# Redesigning a minibinder against YdaF

The starting design was a 69-residue minibinder with two helices, and it had no reliably predicted way of sitting on its target, the ribosomal N-acetyltransferase YdaF. Every structure and binding effect described here was computed, not measured.

The target: MKKVSQHIYVRTLTENDAESLLTLELENRSYFQEFTPLVKDDFFTLPRQIERIQRSRQRIAQDESYMHGIFLNETGALIGTISLSSVERGPIEGAWLGYVLDQRQGGNGYMTEAIRLIIDFAFFELNLHRIEAGVKPSNKGSIRVLEKTGFENEGLNRKKVKINGVWEDHYLFAIIHPDES

The starting binder: DDDFDYSGMSPEDAEIYKIARKLRRAAVKYRRYLVKNPSDENAGERQAMEELLKALVRALNKLRLELED

Each round made replacements in the binder, working from the best design so far.

Round 1. The model said that alanine in place of Arg32, with phenylalanine in place of Leu65, weakened the interface. One replacement lay in each helix, and with no dependable pose before or after, neither could be singled out.

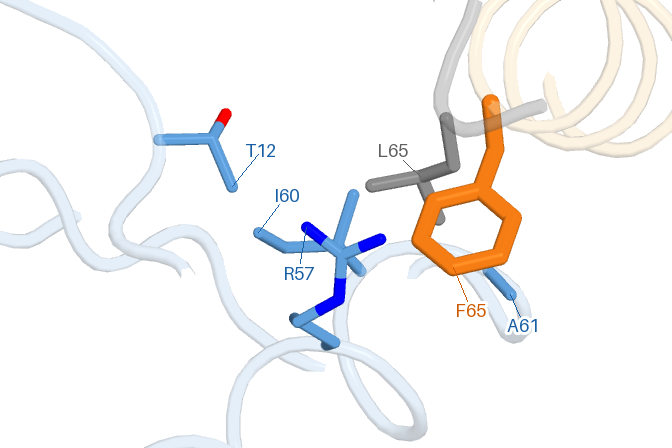
Phenylalanine (orange) in place of Leu65 (gray), with target residues Thr12, Arg57, Ile60 and Ala61 (blue). These views use one predicted model apiece and draw its polar contacts as dashes; a bond that most other predictions lack is treated as absent in the text.

Round 2. Leucine in place of Asn61, in the second helix, was predicted to be unfavorable. Leucine cannot form the hydrogen bonds of an amide side chain, but the pose remained too uncertain to confirm that explanation.

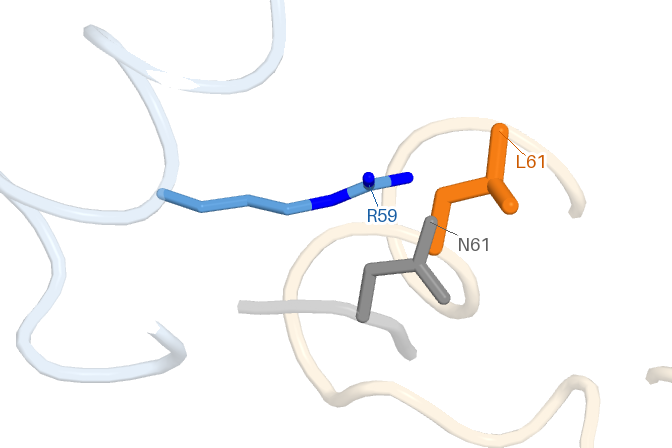
Leucine in place of Asn61, with target Arg59 and the old binder laid onto the new pose.

Round 3. With proline in place of Asp69, predicted binding was essentially unaltered. The binder's last residue lost its acidic side chain, no clear pose emerged, and the starting design stayed.

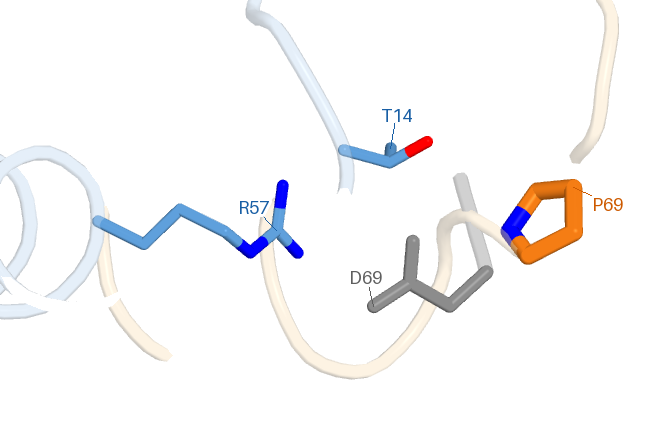
Proline in place of Asp69, with target Thr14 and Arg57.

Round 4. Weaker binding was computed for glutamine in place of Leu65. This hinted that the end of the second helix needed a hydrophobic side chain, though there were no trustworthy contacts to consult.

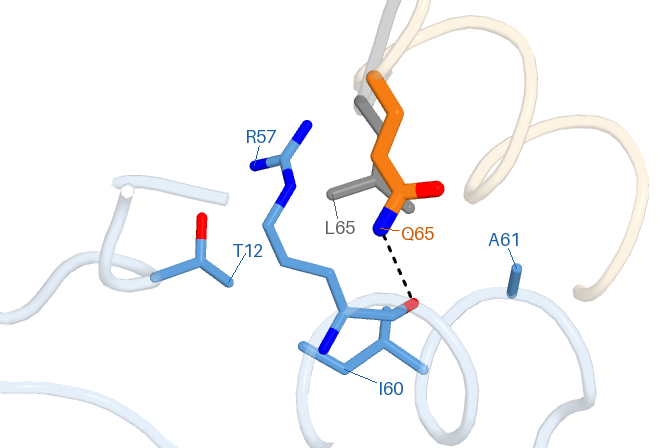
Glutamine in place of Leu65, with target Thr12, Arg57, Ile60 and Ala61.

Round 5. The model said that lysine in place of Arg58 strengthened the interface. The binder now took a definite pose, with Lys58, in the second helix, resting against target Gln62. Both side chains are positive, so lysine's slimmer tip may simply have fitted better. It was carried forward.

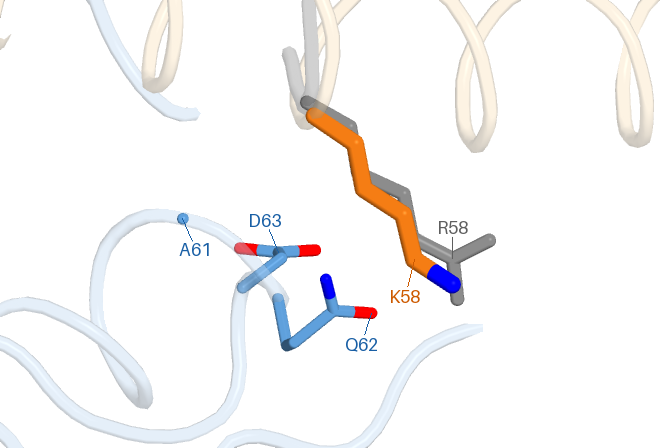
Lysine in place of Arg58, with target Ala61, Gln62 and Asp63.

Round 6. Lysine in place of Arg64, with proline in place of Asp69, was modelled as unfavorable. Arg64 had leaned on target Met1 from the second helix, and Asp69 had formed a salt bridge with target Arg57, which proline cannot do. The pose became uncertain, and either replacement could have been responsible.

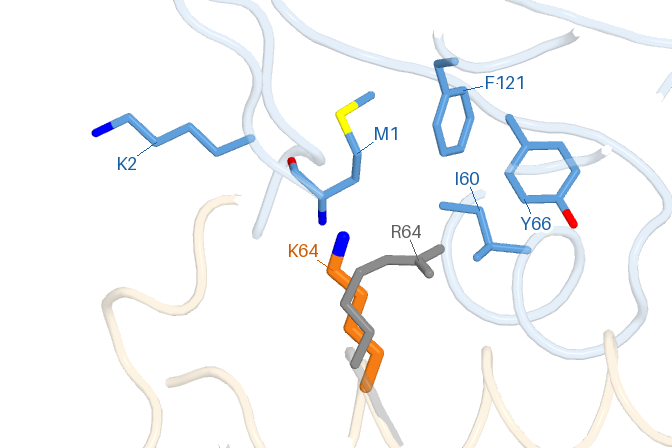
Lysine in place of Arg64, with target Met1, Lys2, Ile60, Tyr66 and Phe121.

Round 7. With asparagine in place of Leu65, predicted binding was greatly reduced. Leucine had nestled against target Arg57, Ile60 and Ala61, and without it the pose was no longer reliable. As with glutamine earlier, a polar amide probably made a poor substitute for hydrophobic packing.

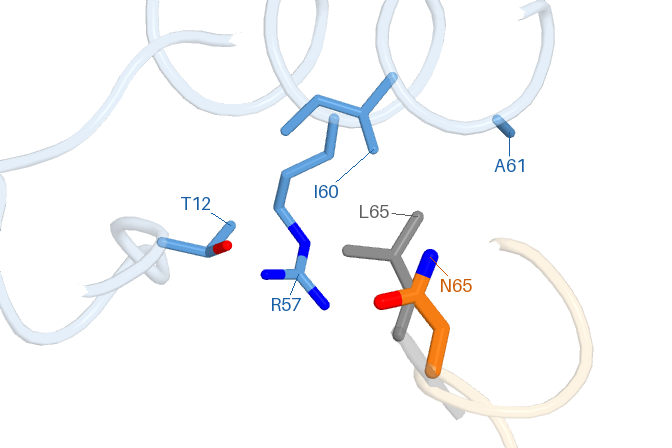
Asparagine in place of Leu65, laid onto the earlier pose, with target Thr12, Arg57, Ile60 and Ala61.

Round 8. The computation gave weaker binding for leucine in place of Arg32. This first-helix arginine had only grazed target Asp179, yet the binder lost its clear placement. A positive charge may have suited that acidic neighborhood, though so faint a contact explained little.

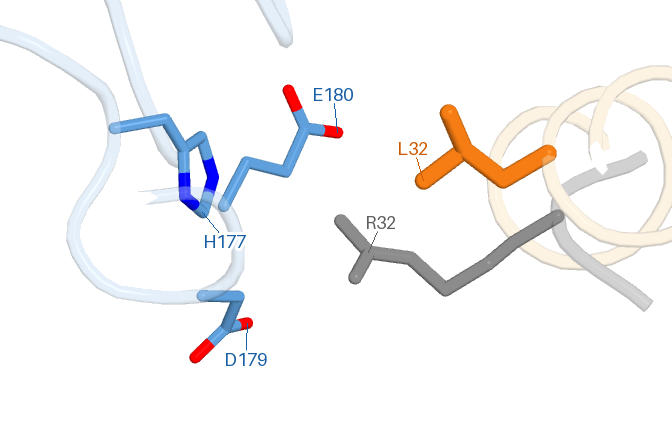
Leucine in place of Arg32, with target His177, Asp179 and Glu180.

Round 9. According to the model, aspartate in place of Ser7, with serine in place of Arg21, weakened the interface. Ser7, in the opening loop, had brushed target Lys2, while Arg21, in the first helix, had made a salt bridge with target Glu125. No firm pose survived. The lost bridge seemed the likelier cause, but was not tested alone.

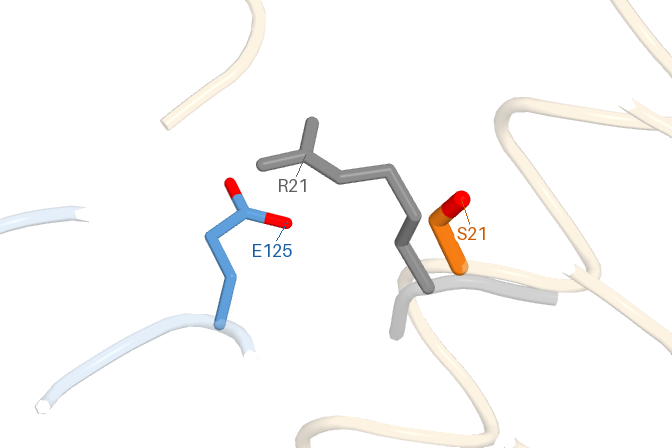
Serine in place of Arg21, with target Glu125.

Round 10. Lysine in place of Arg64, this time alone, was predicted to be unfavorable. The pose in which arginine met target Met1 became uncertain, so positive charge by itself was apparently not enough here.

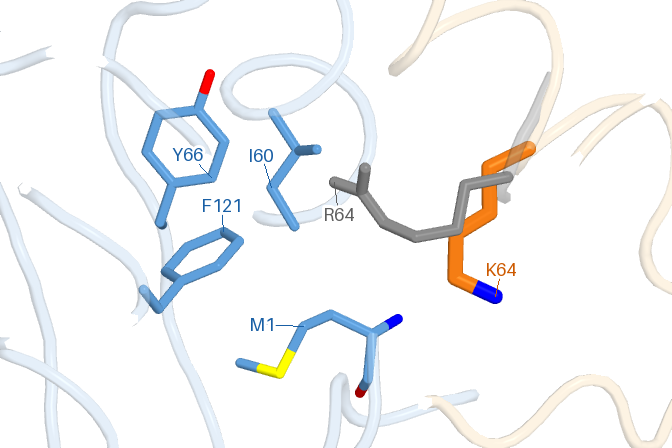
Lysine in place of Arg64, with target Met1, Ile60, Tyr66 and Phe121.

Round 11. With leucine in place of Val28, predicted binding was enhanced. Both residues lay against target Asn127, and binder Asp3 and Asp5 lost their salt bridges to target Lys3 and Lys2 respectively, so the contacts did not explain the gain. Leucine favors helices more than valine does, and perhaps steadied the first helix. It joined Lys58 in the best design so far.

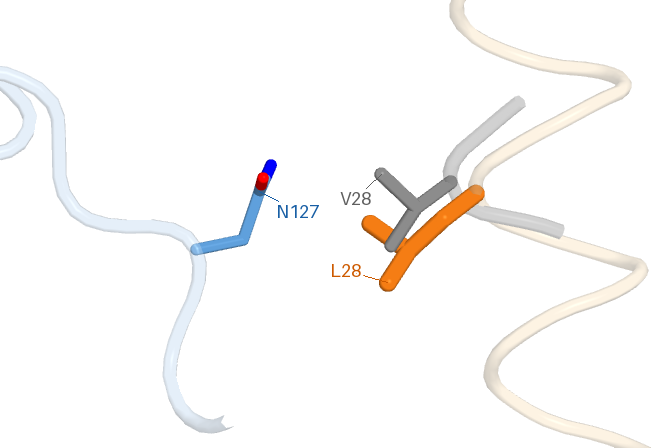
Leucine in place of Val28, with target Asn127.

Round 12. Weaker binding was computed for arginine in place of Lys58 together with aspartate in place of Glu68. Lys58 had touched target Gln62, and Glu68, farther along the second helix, had hydrogen-bonded to the backbone of target Met1. Afterward the pose was unresolved. Undoing round 5 probably hurt, and aspartate's shorter reach may have too.

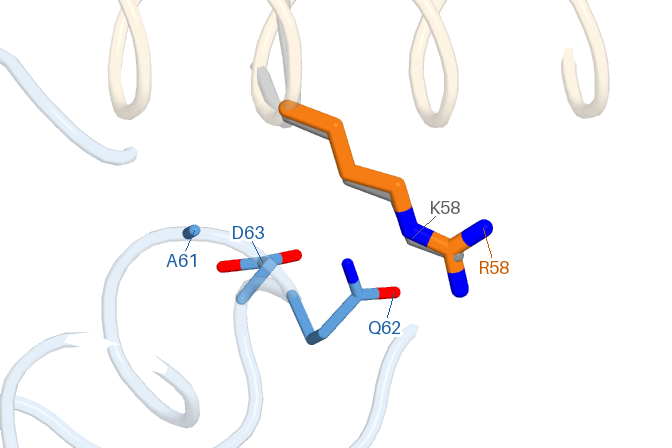
Arginine in place of Lys58, with target Ala61, Gln62 and Asp63.

Round 13. The model said that glutamine in place of Met49 left the interface about as strong as before. Neither side chain kept up contact with the target from this second-helix position. Contacts elsewhere rearranged without net benefit, and methionine stayed.

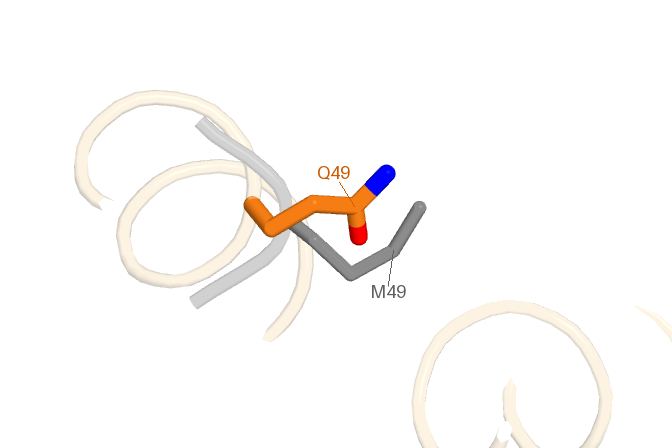
Glutamine in place of Met49, with no target residue near enough to draw.

Round 14. Aspartate in place of Gly8 was modelled as unfavorable. Glycine had made no lasting contact, and aspartate only skimmed target Lys2. The surrounding loop gained backbone hydrogen bonds to target Lys2 and Val4 and a salt bridge to Lys2, while binder Lys54 lost its packing against target Arg89. These changes gave no clear explanation; the loop may have needed glycine's flexibility.

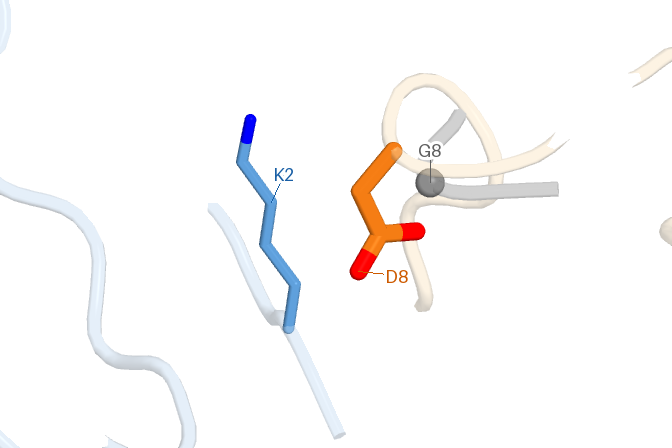
Aspartate in place of Gly8, with target Lys2.

Round 15. With asparagine in place of Asp3 and methionine in place of Arg64, predicted binding was greatly enhanced. The pose shifted. Where Asp3 had found no stable partner, Asn3 settled against target Lys3 and Leu117 and hydrogen-bonded to the backbone of target Val4. Binder Phe4 came to rest on target Lys3, and binder Asp5 gained a backbone hydrogen bond and a salt bridge with target Lys2.

Meanwhile, Met64 gave up arginine's contact with target Met1 and found no other. Binder Arg24 lost its hydrogen bonds to the backbone of target Glu125 and Leu126, but escaped the like charge of target Arg89. A neutral amide may have helped the loop lie along the target like a strand, though neither replacement was tested alone. Both were kept.

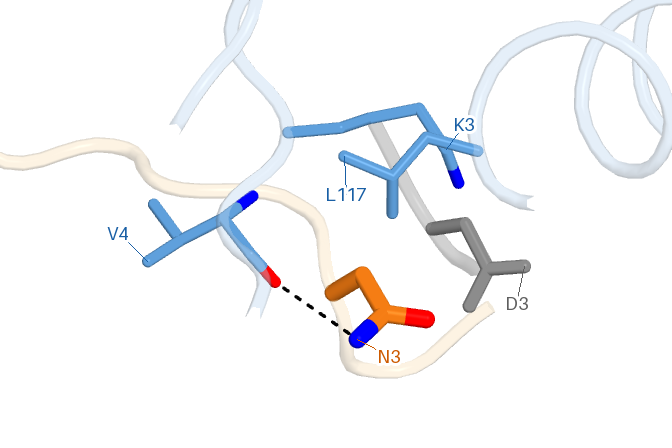
Asparagine in place of Asp3, with target Lys3, Val4 and Leu117 and the old binder laid onto the new pose.

Round 16. Much weaker binding was computed for valine in place of Arg24. From the first helix, arginine had formed a salt bridge with target Glu125 and lain against target Leu126. Valine held neither, presumably being too short and uncharged. Binder Leu28 also slid from target Arg89 and Leu126 to Asn127, and binder Glu50 approached the like-charged target Glu93.

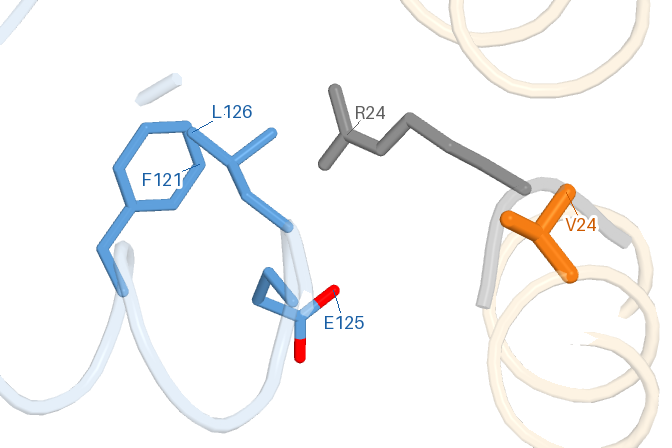
Valine in place of Arg24, with target Phe121, Glu125 and Leu126.

Round 17. In the model, arginine in place of Lys29, with lysine in place of Arg32, left the interface about equally strong. Position 29 only brushed target Asn127 either way. Lys32 kept arginine's contacts with target Glu93 and the Asn127 backbone, but lost those with Glu180 and the Asn127 side chain. New packing between binder Val35 and target Pro91 may have compensated. Neither replacement was kept.

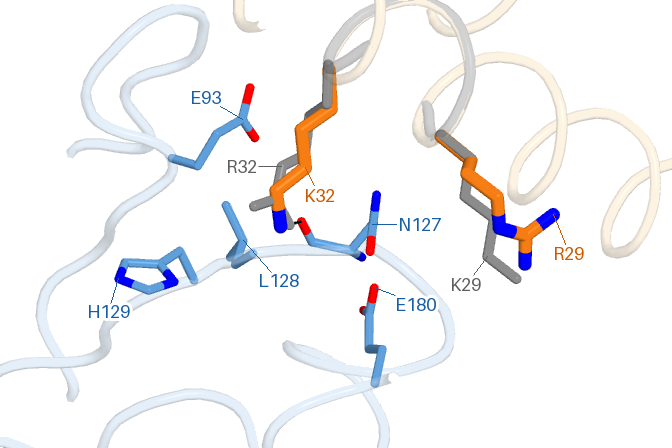
Lysine in place of Arg32 and arginine in place of Lys29, with target Glu93, Asn127 and Glu180.

Round 18. Tyrosine in place of Lys36 had no appreciable predicted effect. This first-helix position traded a glancing contact with target Glu180 for equally light ones with Gly90, Pro91 and Glu93, suggesting that it lay at the rim of the interface. Lysine stayed.

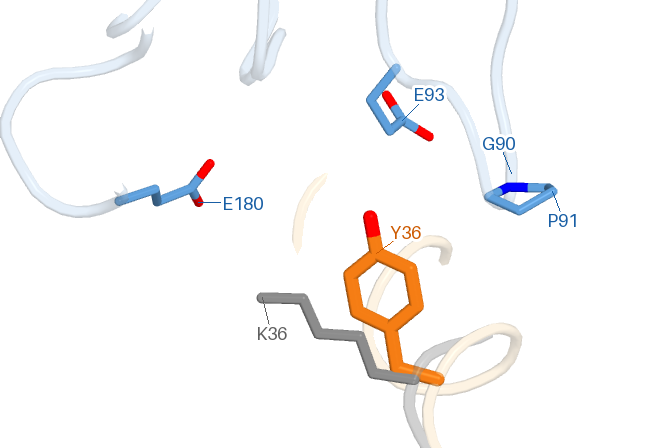
Tyrosine in place of Lys36, with target Gly90, Pro91, Glu93 and Glu180.

The best design overall came from round 15 and carried Asn3, Leu28, Lys58 and Met64. It had a well-defined pose and far better predicted binding than the start.

The final binder: DDNFDYSGMSPEDAEIYKIARKLRRAALKYRRYLVKNPSDENAGERQAMEELLKALVKALNKLMLELED

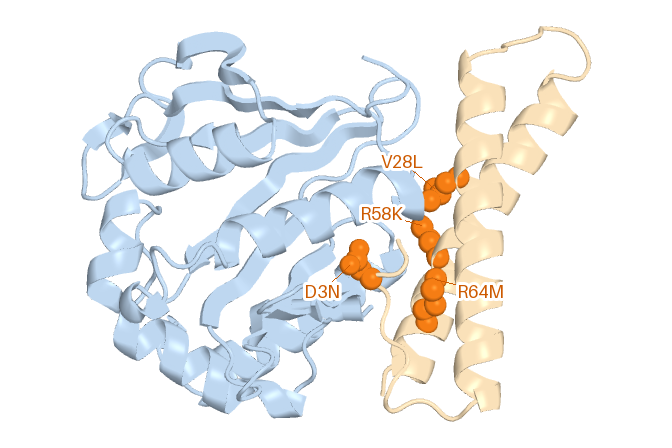
The final complex, with the target pale blue, the binder pale orange and the replaced side chains as orange spheres.

So what did YdaF want from a binder? In the opening loop, the predictions favored backbone pairing with target Lys2 and Val4, supported by an amide at position 3, an aromatic ring at 4 and an acid at 5. The amide's benefit was seen only alongside methionine at 64.

Along the first helix, they favored long, positive side chains at 21, 24 and 25 around target Glu125, leucine at 28 against target Arg89 and Leu126, and a positive residue at 32 near target Glu93. Along the second, they favored lysine at 58 beside target Gln62, a hydrogen-bonding asparagine at 61, and leucine at 65 against target Arg57, Ile60 and Ala61. Binder Glu68 and Asp69 added polar links to target Met1, Thr12 and Arg57.

Above all, the predictions argued against a short hydrophobic residue at 24 or a polar amide at 65. They also disfavored aspartate at 8, leucine at 32 or 61, and lysine at 64, while the replacements at the peripheral positions 36 and 49 made little difference.